Interviewer: What surface does this binder cover?

Designer: A broad stretch of strands and loops on a transporter from a Saprospiraceae bacterium. Much of it is polar or charged, with scattered aromatic and aliphatic side chains for the 77-residue minibinder to lean on.

Interviewer: The target sequence is: MRILTGVAMVLFCLQLSAQELITDRPDQTESAWTVPLKALQIESGVSLHRADNKLTFQVLQNVWRYSPVSRLEVRLTSGLTIKAHEARITQTSFDNLEAGLKFQFAEGKVPLALLSHLILPTGTLDAQSGLFCKLLWSHHLGPYLNVGYNVGMEYARDQPLKYNYSLSLSTSLTSHLGYYLEPFGTFGELHAWDTGLTYLVTPNVQLDFSMGFSFSAAYNYYAFGCSWRIPHQPTHF

The starting binder is: MLRVDVMKPLGKRSSNPNDVSVYVIDEENDDIILLYDDDDYRWVADSSSIIDLTIEAEDLDDAIEKLEKKGIRRVKR

In silico complex, binder last:
Amino acid sequence: MRILTGVAMVLFCLQLSAQELITDRPDQTESAWTVPLKALQIESGVSLHRADNKLTFQVLQNVWRYSPVSRLEVRLTSGLTIKAHEARITQTSFDNLEAGLKFQFAEGKVPLALLSHLILPTGTLDAQSGLFCKLLWSHHLGPYLNVGYNVGMEYARDQPLKYNYSLSLSTSLTSHLGYYLEPFGTFGELHAWDTGLTYLVTPNVQLDFSMGFSFSAAYNYYAFGCSWRIPHQPTHF
Amino acid sequence: MLRVDVMKPLGKRSSNPNDVSVYVIDEENDDIILLYDDDDYRWVADSSSIIDLTIEAEDLDDAIEKLEKKGIRRVKR
């Protein structure tokens, strides 16, 4: 009994220390961390984008993330887009599915990973083939500041190749509440900012709220989401 | 006399990263003339800098021409 109790306590403690919930939502920056081995993590959300009397709602946004082996994560994304002008819905469509991989090259003080998604021509009105790739870095700069950054490229059929960036500066305001500020854009063409809050409801469930803007245009977006992780089952009858 | 409004949502959750929404408004009749042949086409921008744009046009053909000069073009679905 004492040996089994000690082993259970150690396994419980190891699970807690190895199970920090690290999400890619709501940032534009993807983290350099894969989800835990054999865990399923689902990051879901909605967003409202507004420019004057033009509205775009992105709803049922989902990313399914699963690591079948250490350092390798498979990904699937889906969504639905609703467009409106002056309170009139003009278009509703399912987004292109994306199938992707995240591979972590390095751990330690500066984790480094590669992310790539194939864009599949499955959208109901906006079918398009494409590919994007990003290099991902994540840092701890002391006990209170976390920095993540991405550089990447995007290709879509019959469109110019684009290069993008993002830089996320984040901090834990409490053990449950996080804050971030993030410049992002397309090199030589676009610069924007977003900021947001994260709230850890349980060790496996996190809520988020964010907003983005550009000073060069009267444009804003607002997003809300939930990320939840189904850990690998440690016990069974 | 038409007003043309263009919008492109930002962020990694866009279905097509270069797709834009185009709305053509007949200001004299306060009516929205939906996209020309929108069941067969979608609009793309060559530049990511186009987030929000408003132009004026005399008719639909002029609107299409002005959009193309700004690098906003139709692509067959």
């Amino acid at each position: 009994m004492r040996i089994l109790t000690g082993v259970a306590m150690v396994l419980f403690c190891l699970q807690l220390s190895a199970q920090e919930l690290i999400t890619d939502r709501p940032d534009q920056t993807e983290s350099a961390w894969t989800v835990p081995l054999k865990a399923l993590q689902i990051e879901s959300g909605v967003s409202l984008h507004r420019a004057d009397n033009k509205l775009t709602f992105q709803v049922l946004q989902n990313v399914w993330r699963y690591s079948p082996v250490s350092r390798l994560e498979v990904r699937l994304t889906s969504g639905l887009t609703i467009k409106a002008h002056e309170a009139r819905i003009t278009q509703t469509s399912f987004d292109n599915l994306e199938a992707g991989l995240k591979f972590q090259f390095a751990e330690g003080k500066v984790p480094l990973a590669l992310l790539s998604h194939l864009i599949l021509p499955t959208g109901t009105l906006d079918a398009q083939s494409g590919l994007f790739c990003k290099l991902l870095w994540s840092h701890h700069l002391g006990p209170y500041l976390n920095v993540g950054y991405n550089v990447g490229m995007e290709y879509a059929r019959d469109q110019p190749l684009k290069y993008n960036y993002s830089l996320s500066l984040s901090t834990s305001l409490t053990s449950h509440l996080g804050y971030y500020l993030e410049p992002f854009g397309t090199f030589g063409e676009l610069h924007a900012w977003d900021t947001g809050l994260t709230y850890l409801v349980t060790p496996n469930v996190q809520l988020d709220f964010s907003m983005g803007f550009s000073f060069s245009a009267a444009y804003n977006y607002y997003a809300f989401g939930c990320s939840w992780r189904i850990p690998h089952q440690p016990t069974h009858f | 006399m038409l007003r043309v409004d263009v919008m492109k949502p930002l962020g990694k959750r866009s279905s097509n990263p270069n797709d834009v929404s185009v709305y053509v408004i007949d200001e004299e009749n306060d009516d929205i003339i939906l996209l020309y042949d929108d069941d067969d086409y979608r609009w793309v921008a060559d530049s990511s800098s186009i987030i929000d744009l408003t132009i004026e046009a005399e008719d639909l053909d002029d609107a299409i021409e002005k959009l193309e000069k700004k690098g906003i073009r139709r692509v067959k679905r």

What is the evidence for each substitution?

Designer: Structures and outcomes alike are computed predictions, with nothing measured in an assay. Each round is compared with the working design, the best so far.

Interviewer: Binder Arg13 rests against target Gln61, hydrogen-bonds to Gln58 through its backbone and lies near positive Arg25. True or false: R13S strengthens binding.

Designer: False; predicted binding is essentially unchanged, so arginine stays. Serine only grazes target Gln58 and Glu98. Relief from charge repulsion may offset the lost contacts.

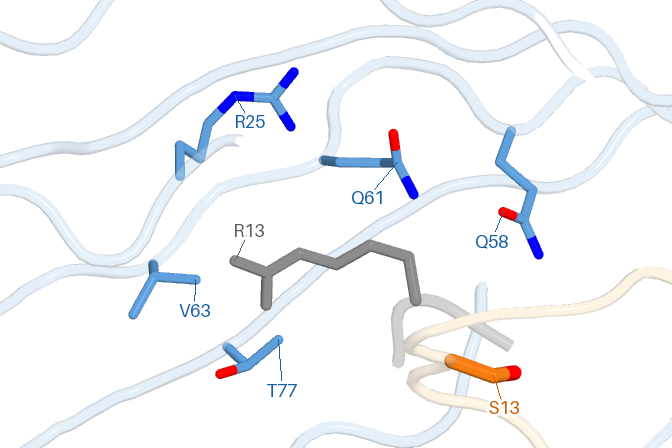
R13S near target Arg25, Gln58 and Gln61, with the old side chain gray, the new one orange and target residues blue. The close-ups each come from a single predicted structure, whose polar contacts are dashed; the discussion ignores those that don't recur across predictions.

Interviewer: Met7, on the binder's first strand, nestles among target His49, Arg50, Ala51, Lys54 and Tyr219. What's the verdict on M7F?

Designer: Favorable: stronger predicted binding, and it joins the working design. Phenylalanine keeps those neighbors and reaches target Leu55. A flat, rigid ring probably fills this site better than a flexible chain.

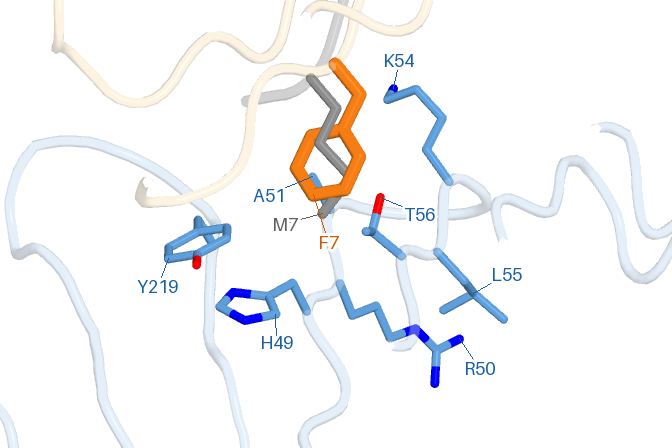
M7F among target His49, Lys54, Leu55 and Tyr219.

Interviewer: Binder Asp37 sits in a loop with no lasting target contact. Does D37E loosen the hold?

Designer: No, the modelled hold is about the same, and aspartate stays. Glutamate carries the same charge and likewise finds no steady partner.

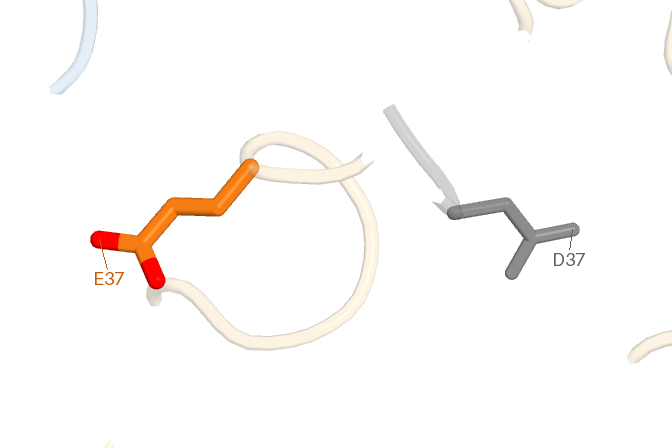
D37E, with the old binder laid onto the new pose and no target residue close enough to draw.

Interviewer: Binder Phe7 occupies the site around target Leu55 and Tyr219. True or false: F7W strengthens binding.

Designer: False; predicted binding gets much weaker. Tryptophan hydrogen-bonds to target Thr56 but loses Leu55, while binder Tyr23 comes away from target Lys54. The larger ring may be too bulky to seat the same way.

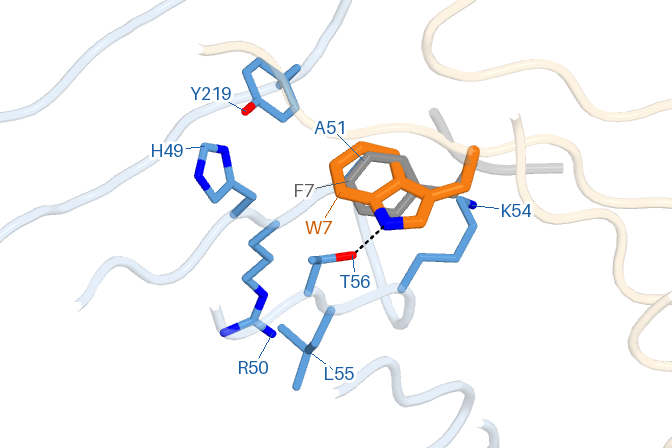
F7W beside target Lys54, Leu55, Thr56 and Tyr219.

Interviewer: Along the chain from Phe7, binder loop residue Leu10 touches target Phe184, Leu190, Tyr219 and Tyr221. What's the verdict on F7Y+L10Q?

Designer: Unfavorable: far weaker predicted binding. The binder cannot be placed reliably, leaving no contacts to interpret. Adding polarity at two hydrophobic positions is a plausible cause, but their effects cannot be separated.

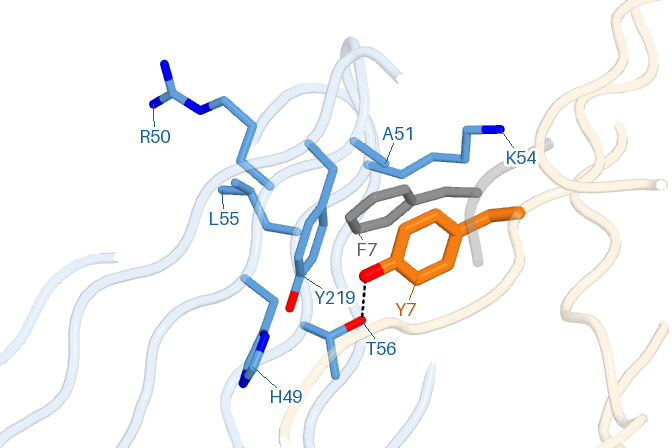
F7Y with target His49, Lys54, Leu55 and Tyr219.

Interviewer: Binder loop residue Ser49 hydrogen-bonds to the backbone of target Glu189. Does S49L reduce the hold?

Designer: Yes, the predicted hold is reduced. Leucine lies against target Glu189 and Leu190, but that packing apparently fails to replace serine's hydrogen bond.

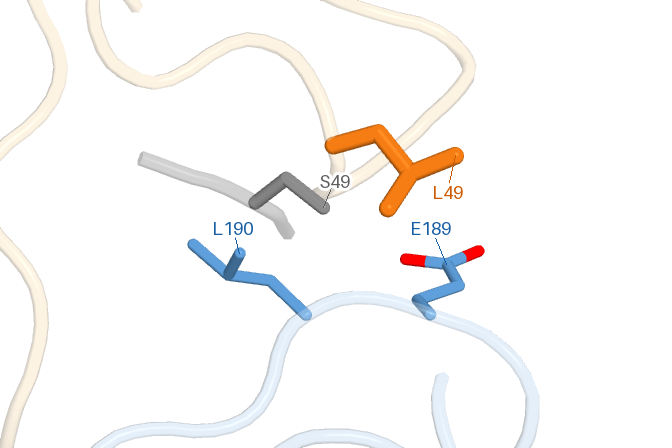
S49L beside target Glu189 and Leu190.

Interviewer: Val6, on the binder's first strand, only brushes target Lys54. True or false: V6Q strengthens binding.

Designer: False; computed binding is far weaker, and no dependable arrangement emerges. Valine's contacts don't explain this. It favors strands, so it may support the fold that positions Phe7.

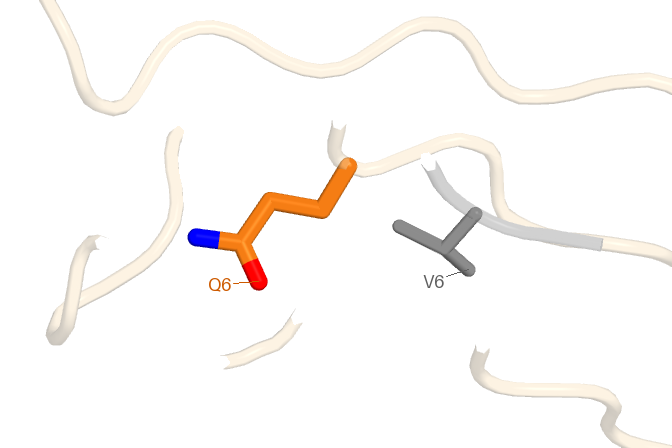
V6Q, with no target residue near enough to show.

Interviewer: Binder loop residue Ser15 skims target Asn96 and Glu98. Binder Asp52, on the fifth strand, touches target Ala51 and forms a salt bridge with Lys54. What's the verdict on S15R+D52N?

Designer: Favorable: stronger predicted binding, so both enter the working design. Arg15 pairs with target Glu98 and leans on Phe132, despite positive Lys134 nearby. Asn52 keeps target Ala51 and hydrogen-bonds to the target's own Asp52, Lys54 and the Ala218 backbone. The new salt bridge could help, as could removing a negative charge near a target aspartate; neither is tested alone.

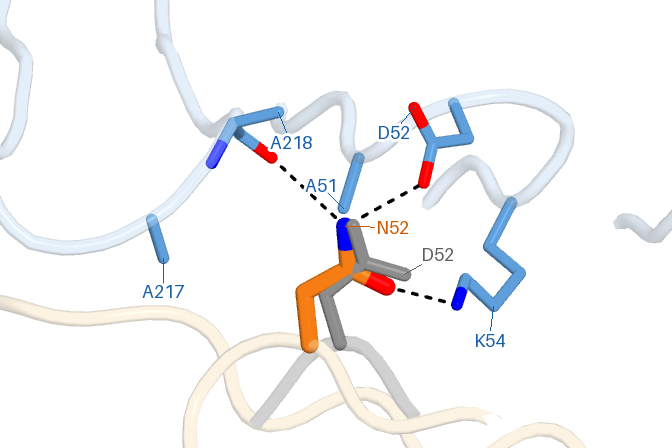
D52N near target Ala51, Asp52, Lys54 and Ala218.

Interviewer: Tyr23, on the binder's second strand, lies against target Lys54, His85 and Thr90. Does Y23H loosen the hold?

Designer: Yes, the modelled hold weakens. Histidine keeps target His85 and Thr90, adding a hydrogen bond to the latter, but loses Lys54. The smaller ring probably covers too little of this patch.

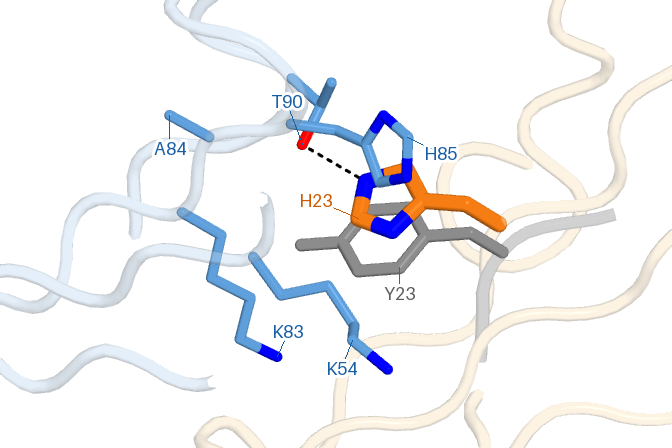
Y23H facing target Lys54, His85 and Thr90.

Interviewer: Binder loop residue Lys12 forms a salt bridge with target Glu30, contacts Gln28 and hydrogen-bonds to the Asp24 and Asp27 backbones. True or false: K12E strengthens binding.

Designer: False; predicted binding hardly changes, and lysine stays. Glutamate retains only the packing against target Gln28. Binder Leu10 picks up target Ala192 and Tyr221, which may compensate, or lysine's bonds may be worth less than they appear.

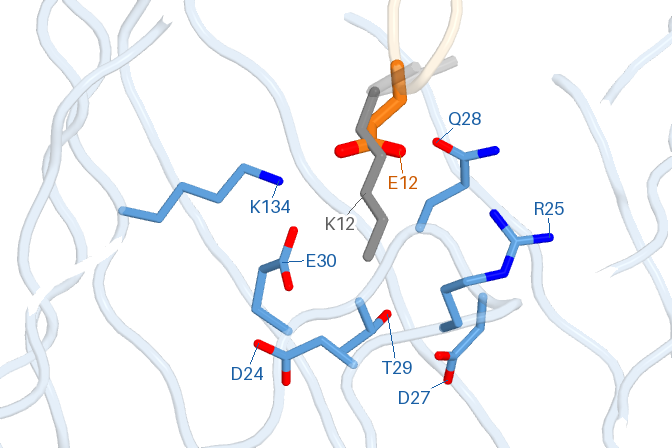
K12E near target Asp24, Asp27, Gln28 and Glu30.

Interviewer: With binder Lys12 on that acidic target loop and Phe7 against target Leu55 and its neighbors, what's the verdict on F7Q+K12R?

Designer: Unfavorable: much weaker predicted binding, with no trustworthy placement of the binder. Since position 12 tolerates even charge reversal, losing the ring at 7 is the likelier cause, though this pair cannot establish that.

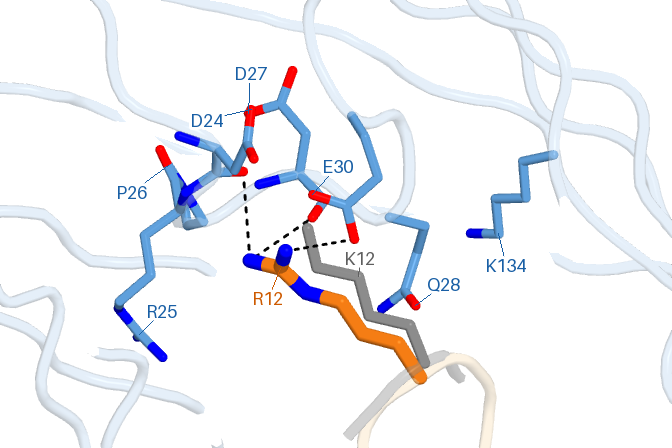
K12R with target Asp24, Asp27, Gln28 and Glu30.

Interviewer: Binder Tyr23 still spans target Lys54, His85 and Thr90. Does Y23W reduce the hold?

Designer: No, the predicted hold becomes firmer, and the working design takes Trp23. It keeps those partners, adds target Ala84 and hydrogen-bonds to Thr90. Histidine makes that bond too, so the broader ring is the likelier advantage.

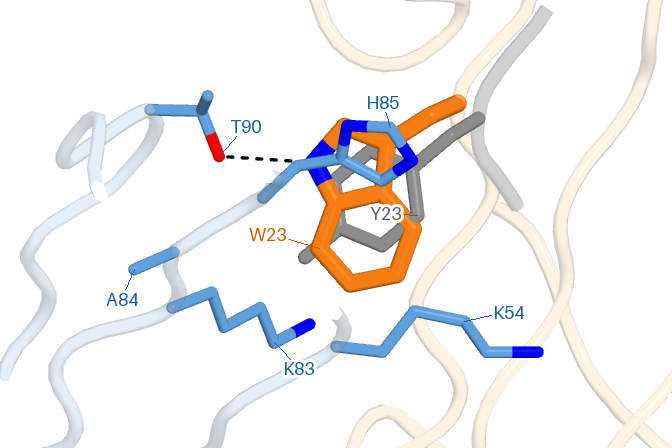
Y23W facing target Lys54, Ala84, His85 and Thr90.

Interviewer: Val44, on the binder's fourth strand, touches target Gln159. Binder Ser49 now touches target Glu189 and hydrogen-bonds to the Leu190 backbone. True or false: V44Y+S49H strengthens binding.

Designer: False; computed binding gets far weaker. Tyrosine scarcely reaches target Gln128 and Gln159, while histidine keeps Glu189 but loses the backbone bond. That echoes S49L, although either larger side chain could be responsible.

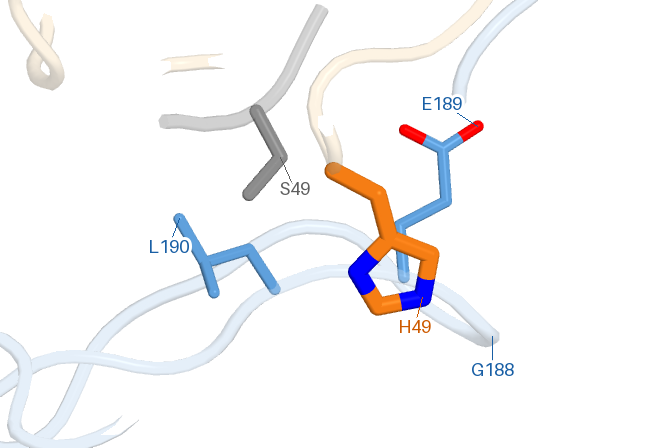
S49H near target Glu189 and Leu190, with the old binder laid onto the new pose.

Interviewer: Binder Arg13 remains near target Arg25, its backbone bonded to Gln58. What's the verdict on R13S in this working design?

Designer: Unfavorable: weaker predicted binding. Serine hydrogen-bonds to target Asn164 instead, while binder Trp23 loses target Ala84 and binder Lys12 loses its bond to target Asp24. The same substitution is neutral in the starting design, so its cost seems to depend on how the surrounding interface settles.

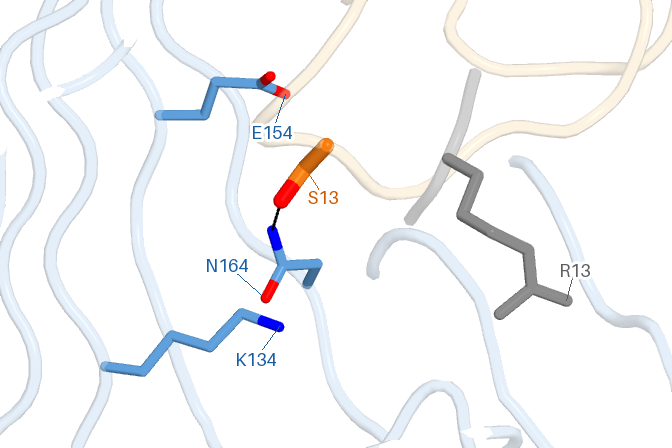
R13S near target Lys134, Glu154 and Asn164, with the old binder laid onto the new pose.

Interviewer: Binder Phe7 retains its site by target Leu55, and binder loop residue Tyr36 rests on target Gln91. Does F7Y+Y36L loosen the hold?

Designer: Yes, the predicted hold is greatly reduced. Tyr7 hydrogen-bonds to the backbone of target His49 but loses Arg50 and Leu55, and Leu36 has no stable partner. The added hydroxyl may displace the ring, but F7Y is never tested alone.

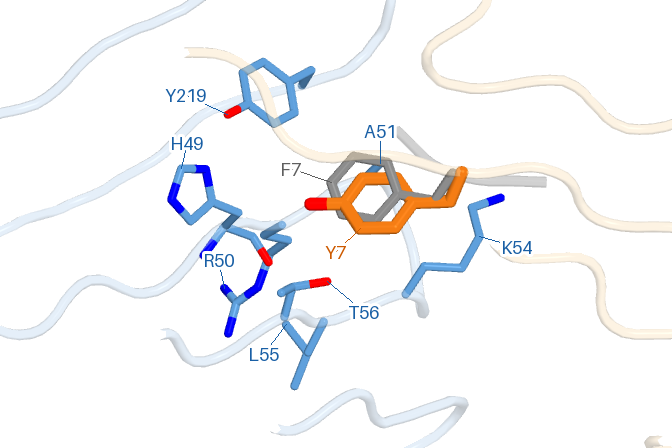
F7Y among target His49, Arg50, Leu55 and Tyr219.

Interviewer: Ile25, on the binder's second strand, leans on target His85. True or false: I25V strengthens binding.

Designer: False; predicted binding is essentially unchanged, and isoleucine stays. The shorter valine only just reaches target His85, suggesting this contact contributes little.

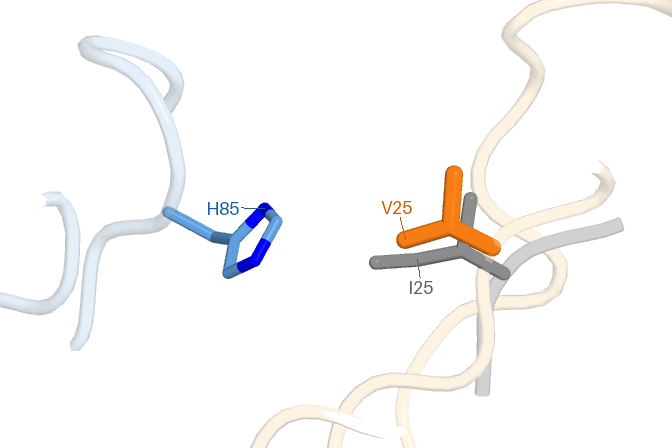
I25V beside target His85.

Interviewer: Which design comes out best overall?

Designer: The one carrying M7F+S15R+Y23W+D52N. It is predicted to bind far better than the start, with a confidently modelled interface.

Its sequence is: MLRVDVFKPLGKRSRNPNDVSVWVIDEENDDIILLYDDDDYRWVADSSSIINLTIEAEDLDDAIEKLEKKGIRRVKR

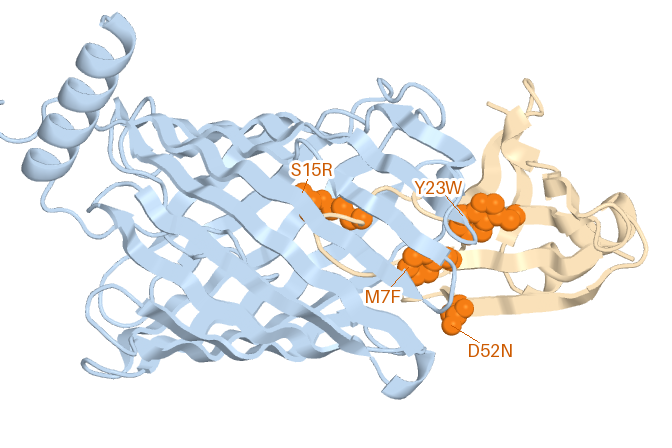
The whole final complex, with the target pale blue, the binder pale orange and side chains that differ from the start as orange spheres.

Interviewer: What does this target want from a binder?

Designer: The predictions favor two fitted aromatic rings that share target Lys54. Binder position 7 prefers phenylalanine, the only residue tried there that is seen reaching target Leu55. Position 23 prefers broad tryptophan across target Ala84, His85 and Thr90. They also favor, as a pair, binder Arg15 facing target Glu98 and neutral binder Asn52 beside target Asp52 and Lys54.

Elsewhere in the binder, they favor keeping Val6, a small hydrogen-bonding serine at 49 and, in the improved interface, Arg13. Leu10, Tyr36 and Val44 are sensible to keep, though the evidence comes only from paired substitutions. Positions 12, 25 and 37 tolerate the single substitutions tried.

The predictions argue against extra bulk at 7 or 49 and, less certainly, against polar groups at 7. At both aromatic sites, they favor preserving close packing over trading it for a new hydrogen bond.